# Side-Chain Substitutions in a Minibinder Against a DUF393 Protein

The target was a DUF393 domain-containing protein from Pseudomonadota.

Target sequence: MGDPSTVYYDGGCPVCSREVQFYQGCGGSASFVWVDVTQADEAALGSGLTRDAALARMHLRRADGTIVSGAAAFAEIWWGIHGLRWLGWLLAIPPVGALAEVSYRVFLRMRRLWR

Starting binder sequence: DDDDDDYYIVVEARPKRKKDNITFNINVFVYKDGDKPELRVNFSVTFDDDDDDRVHKLAINFKGRRVEIRVYKKDGYYYIRVRTDDYDREERIQ

Folding the sequences together gives this model.
Amino acid sequence: MGDPSTVYYDGGCPVCSREVQFYQGCGGSASFVWVDVTQADEAALGSGLTRDAALARMHLRRADGTIVSGAAAFAEIWWGIHGLRWLGWLLAIPPVGALAEVSYRVFLRMRRLWR
Amino acid sequence: DDDDDDYYIVVEARPKRKKDNITFNINVFVYKDGDKPELRVNFSVTFDDDDDDRVHKLAINFKGRRVEIRVYKKDGYYYIRVRTDDYDREERIQ
């Protein structure tokens, strides 16, 4: 929509940081405010989101205050990034979205092993 | 009246220019009386060159107060505005 969304990401994760830097170079990144959870006090995360939750997986807060996480958060980002909207649409198909969420959970477990 | 202390806010913005947009990496620090900030937040916002009406907003709860941060373009310059119940300051960042 027209109002910006806020993305909460783990800046201490090199993969996550590179992904965010990639989005910031793309058209459409102006639709988002990017908050590095590792460099923000918990008060800066807003209501309904703890630091531990935001570090455990990516979160996106919509302009109306609604929070989504994981694959749903990536889909919202991709809807707003030029050239990536088809991926967001693809994740809206239930079996594809479920697979993406499982894949993301596997990534998060692997990330914990090397953090 | 230490509980009504003057807070001061330091804003640090680092621009990164691309072909069609500019991204600011912004640190906002809120100090009371020490070398350590009472509040710190780092965030990034992007402005497309063809979108002069974009306003980025971030709202924070700090000691029971709502702190609203806005970043926007006005008259060819970029600004950050930090508002609370008893504080309102605009600063040019680029």

All structures and binding outcomes described here were computed, not measured.

## Step 1: T23->I

Binder T23, on strand 2, only grazed target Q24. The substitution T23->I was predicted to improve binding and was carried forward. Isoleucine packed against Q24, probably because its larger hydrocarbon surface reached the glutamine's methylene groups. Binder N21 and T46 also gained hydrogen bonds, to the target's C26 backbone and S29 respectively.

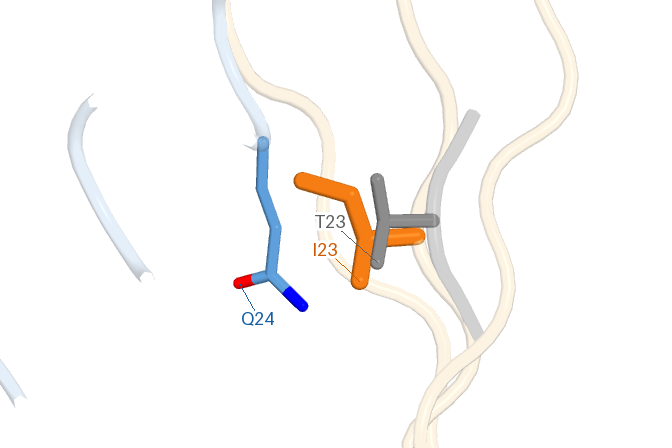
T23->I beside target Q24, with the old side chain gray, the new one orange and target residues blue. Dashes in these pictures mark polar contacts in a single prediction; the discussion ignores those that don't recur across predictions.

## Step 2: I23->S and H56->W

Binder I23 rested on target Q24, and H56, on strand 4, on target A30 and V33. Replacing them with serine and tryptophan left the variant behind in the prediction. Tryptophan spread across target P4, S31, F32 and V33, but serine hardly reached Q24, and several hydrogen bonds disappeared elsewhere. Lost packing at position 23 may have contributed, although neither substitution was tested alone.

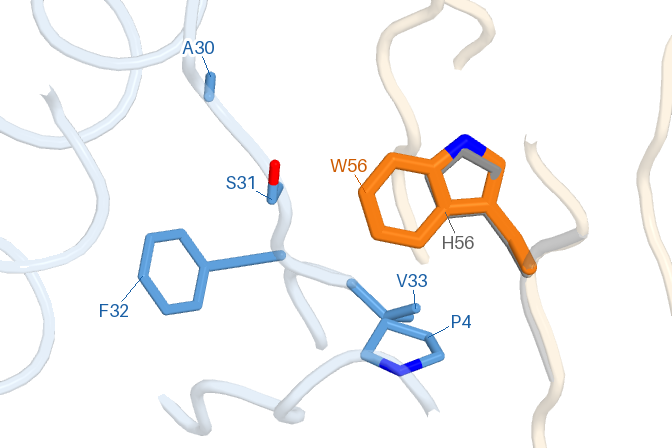
H56->W with target P4, A30, S31, F32 and V33.

## Step 3: F43->D and V55->E

Binder F43, on strand 3, packed against target V33 and V35, while loop residue V55 skimmed target P4. Making both acidic was strongly disfavored by the calculation. No reliable binding arrangement emerged. Burying a carboxylate against valines would be costly, making F43->D the likelier cause, though V55->E could not be excluded.

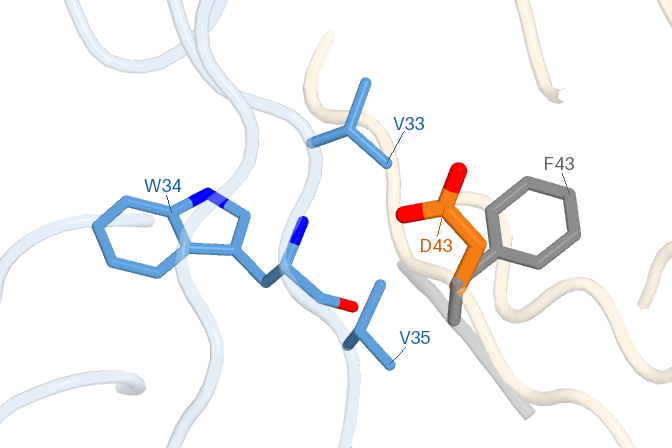
F43->D, overlaid on the earlier design's pose, with target V33, W34 and V35.

## Step 4: L39->F

On strand 3, binder L39 lay against target D41. Phenylalanine here was predicted to be neutral and was not kept. The ring retained that contact and also reached target A43 and A44, so the site apparently had room for bulk without rewarding it.

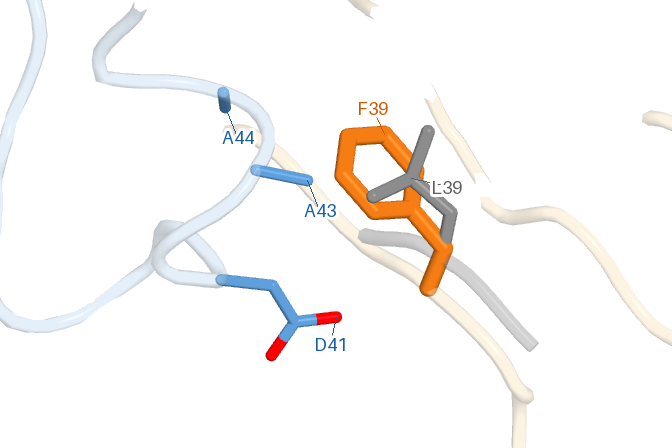
L39->F with target D41, A43 and A44.

## Step 5: T46->V

Binder T46, also on strand 3, packed against target S29 and hydrogen-bonded to it. With valine, predicted binding was essentially unchanged, and threonine stayed. Replacing the hydroxyl with a methyl removed the bond but extended packing to target Q24 and A30, effects that may have offset each other.

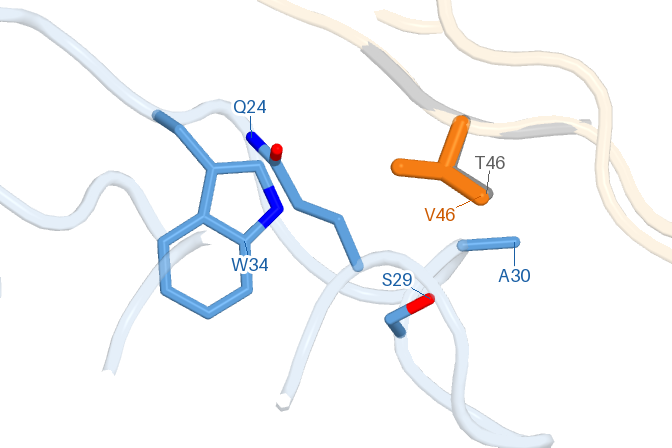
T46->V with target Q24, S29, A30 and W34.

## Step 6: V30->I

Binder V30, on strand 2, had no persistent contact with the target. Isoleucine made no appreciable difference to the prediction and was set aside. It too lacked a lasting contact, which probably explained the result.

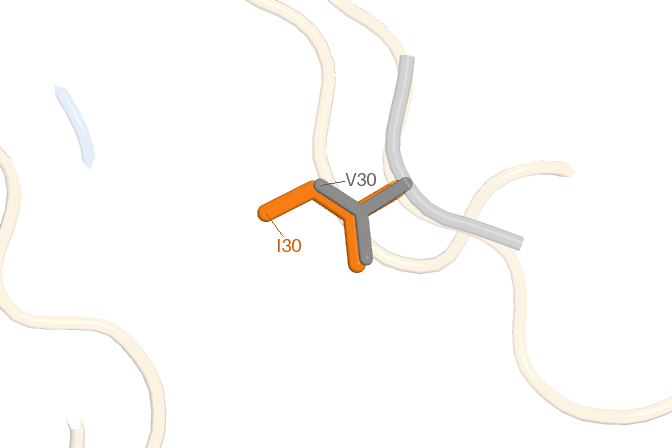
V30->I, with no target residue near enough to show.

## Step 7: T46->V and H56->F

These substitutions replaced the binder threonine bonded to target S29 and the histidine lying on target A30 and V33. The pair came out level with the best design so far and was not adopted. Valine packed against target Q24 and S29, and phenylalanine added target P4 to the histidine's contacts. Binder V41 and R54 lost packing, perhaps cancelling any benefit.

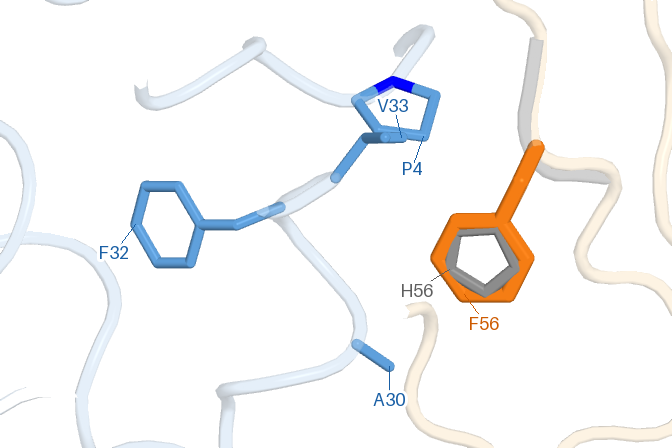
H56->F with target P4, A30, F32 and V33.

## Step 8: N21->H

Binder N21, on strand 2, hydrogen-bonded to the backbone of target Q24 and C26. Histidine was predicted to be neutral, so asparagine remained. The imidazole kept the bond to Q24 and lay against target G25, while binder K18 lost its contacts. Another hydrogen-bond donor could apparently serve here.

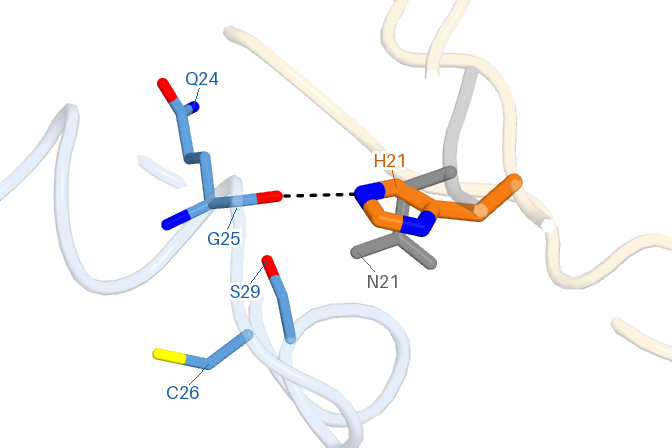
N21->H with target Q24, G25, C26 and S29.

## Step 9: L39->Y and K57->R

Binder L39 touched target D41, and K57, on strand 4, formed a salt bridge with target D3. Tyrosine and arginine together were predicted to impair binding. Tyrosine packed much as phenylalanine had and bonded to the backbone of target A44, whereas arginine lost the salt bridge despite its positive charge. Since a ring at position 39 had been tolerated, the missing salt bridge was a plausible but unproven cause.

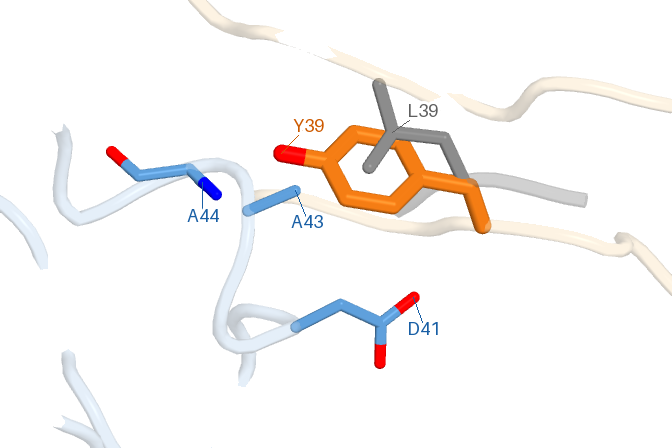
L39->Y with target D41, A43 and A44.

## Step 10: V55->I

Binder V55 made only glancing contact with target P4. Isoleucine left predicted binding about the same and was not retained. Its contact was equally marginal, suggesting that this loop position offered little surface to exploit.

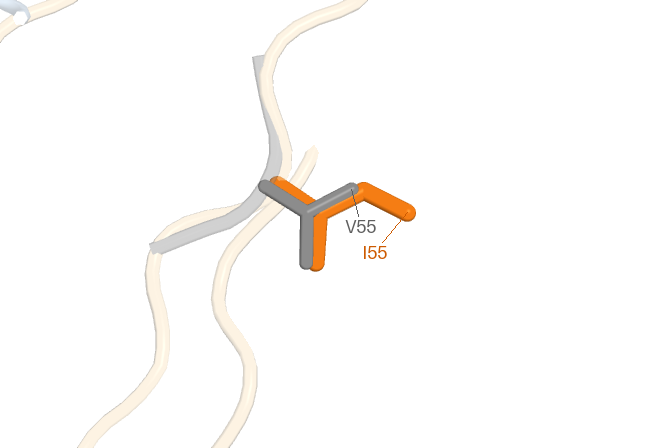
V55->I, with no target residue within drawing distance.

## Step 11: K18->S and H56->Y

Binder K18, on strand 1, lay against target G25 and bonded to the backbone of target Q21, while H56 covered target A30 and V33. The calculation neither favored nor disfavored the pair, which was dropped. Serine scarcely reached G25, and binder N21 and T46 lost hydrogen bonds. Tyrosine touched the same residues as tryptophan had in step 2. Either its packing compensated for the losses, or those contacts mattered little.

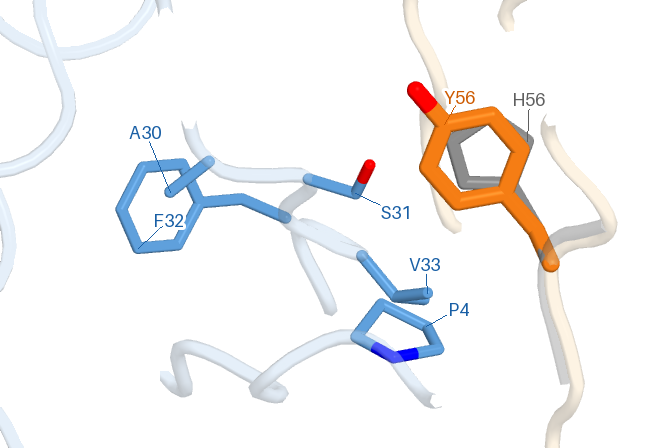
H56->Y with target P4, A30, S31, F32 and V33.

## Step 12: I23->H and S44->Y

Binder I23 packed against target Q24, and S44, on strand 3, paired with target W34 through backbone hydrogen bonding. The double substitution was predicted to be deleterious. Histidine still touched Q24, and tyrosine preserved the pairing while packing against Q24 and W34. Binder K18 and N21 lost contacts, however. The rings may have crowded the region around Q24, but their separate effects were unknown.

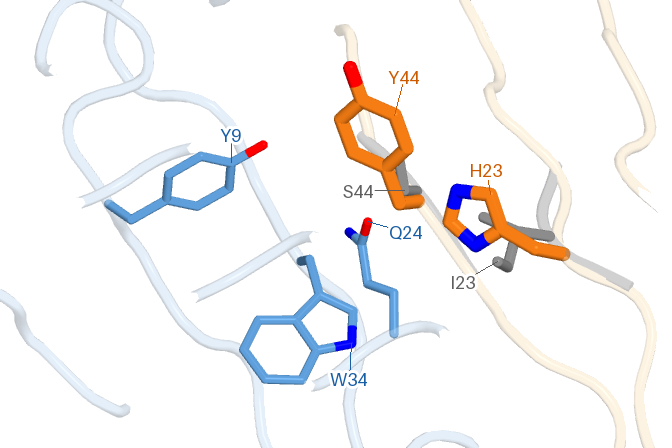
S44->Y and I23->H with target Y9, Q24 and W34.

## Step 13: I23->V

Binder I23, resting on target Q24, was next shortened to valine. The variant came out about even in the prediction, and isoleucine was retained. Valine still packed against Q24, suggesting that either branched hydrophobic side chain sufficed.

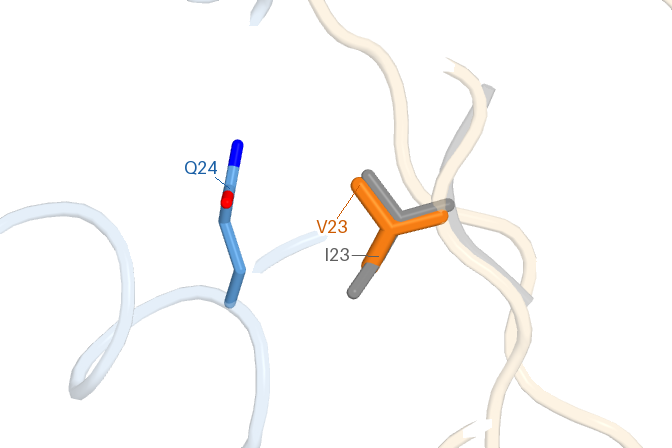
I23->V beside target Q24.

## Step 14: N61->T

Binder N61, on strand 4, only brushed target A43. Threonine was predicted to be neutral and was not carried forward. It made the same faint contact, consistent with a peripheral position.

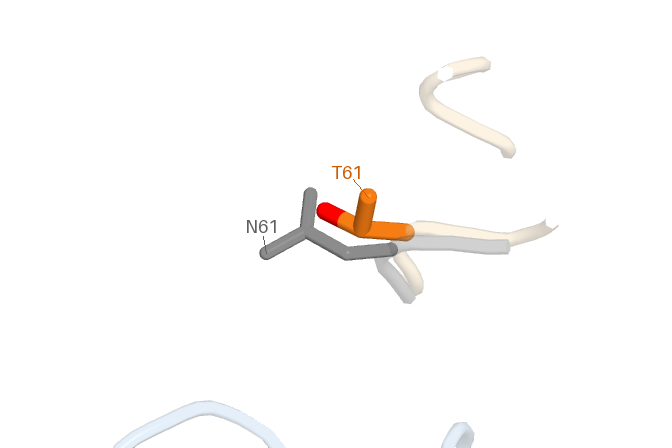
N61->T, with no target residue close enough to appear.

## Step 15: I60->S

Binder I60, on strand 4, packed against target A43 and A44, both helical residues. With serine, predicted binding was sharply reduced. The variant had no dependable placement on the target. A small polar side chain probably could not cover the alanines' methyl groups, and it may also have supported the binder's own sheet less well.

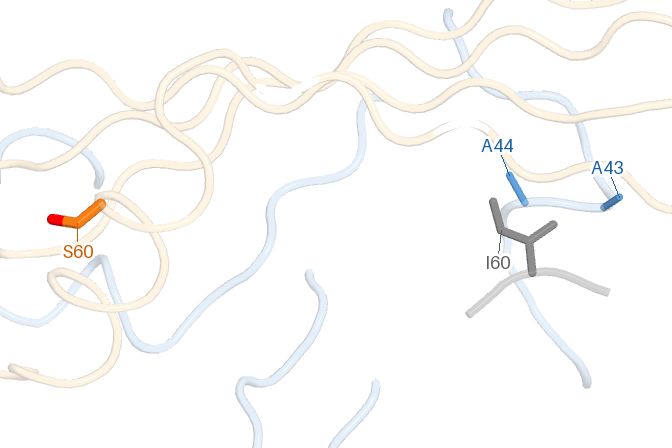
I60->S, superimposed on the earlier design's pose, with target A43 and A44.

## Step 16: H56->Q

Binder H56 still lay against target A30 and V33. Glutamine came out ahead in the prediction, and this variant became the best design so far. The packing gave way to a hydrogen bond with the A30 backbone. A flexible amide able to satisfy that backbone may have suited the site better than a ring, since none of the variants with larger aromatics here had brought a gain.

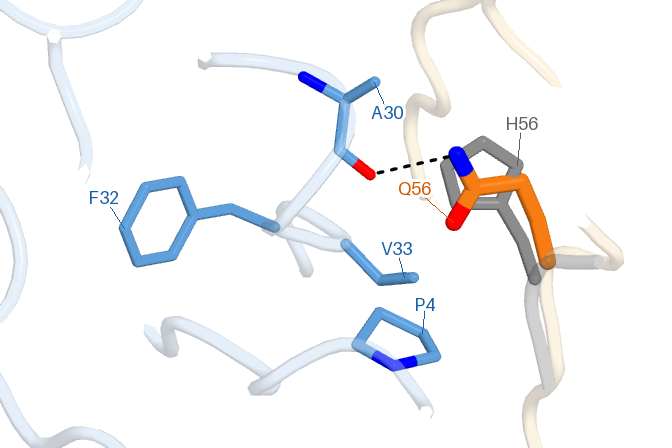
H56->Q with target P4, A30, F32 and V33.

## Step 17: R40->H and T46->V

Binder R40, on strand 3, packed against and hydrogen-bonded to target Q39, and its backbone bonded to target D41. Binder T46 now only packed against target S29. The pair was predicted to be beneficial, and both substitutions were kept. Histidine lost the bond to Q39 but preserved the other contacts, while valine packed against target Q24, S29 and A30. Binder N21 gained a bond to S29, and R54 reached target M1.

Valine may have cost less now that threonine's hydrogen bond was already absent. It had been neutral only in an earlier background, however, and R40->H was never tested alone, so the credit could not be divided.

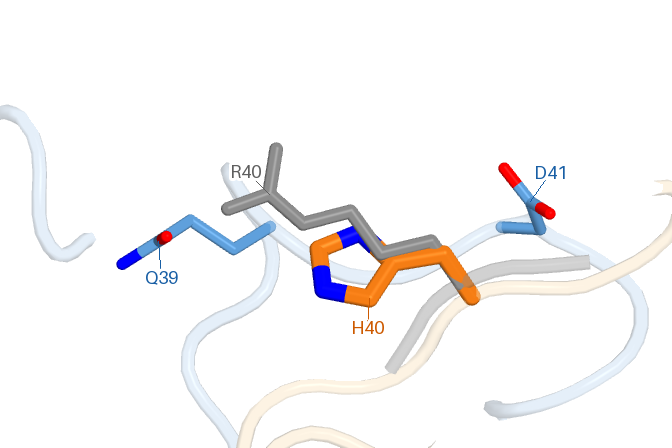
R40->H with target Q39 and D41.

## The final design and the target's preferences

The best design overall combined T23->I, R40->H, T46->V and H56->Q. It came out far ahead of the starting binder in the prediction, with a confidently modelled interface.

Final binder sequence: DDDDDDYYIVVEARPKRKKDNIIFNINVFVYKDGDKPELHVNFSVVFDDDDDDRVQKLAINFKGRRVEIRVYKKDGYYYIRVRTDDYDREERIQ

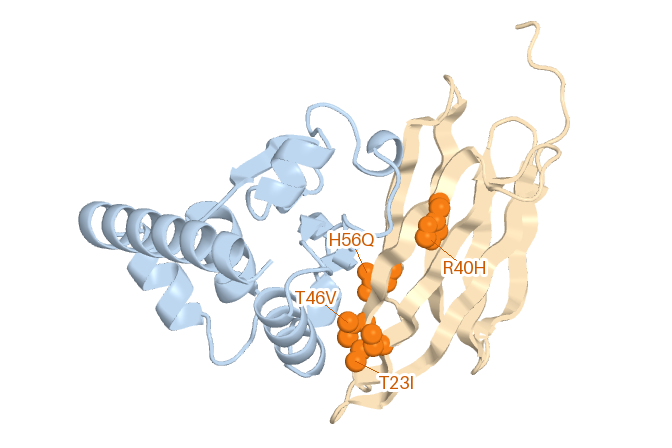
The final complex, with the target pale blue, the binder pale orange and side chains that differ from the start as orange spheres.

The predictions favored an interface built on binder strand 3, whose positions 40, 42 and 44 paired through the backbone with target D41, Q39, D36 and W34. Hydrophobic side chains accompanied this pairing: binder F43, V45 and L58 covered target V33 and V35, and V41 and I60 met target A44. Of these, I60 had the clearest support, followed by F43.

Around the edges, the calculation favored isoleucine or valine at binder position 23 against target Q24, and glutamine at 56 to bond with the target's A30 backbone. Histidine at 40 and valine at 46 were favored as a pair. A hydrogen-bond donor at 21 and the lysine at 57, bridging to target D3, also appeared worth preserving.

The predictions argued most strongly against serine at binder position 60 and the acidic pair at 43 and 55. They also disfavored rings at both 23 and 44, and the variants carrying serine at 23 or arginine at 57. Added aromatic bulk at 39 or 56 broadened contact without improving predicted binding, and conservative substitutions at 30, 55 and 61 offered no advantage.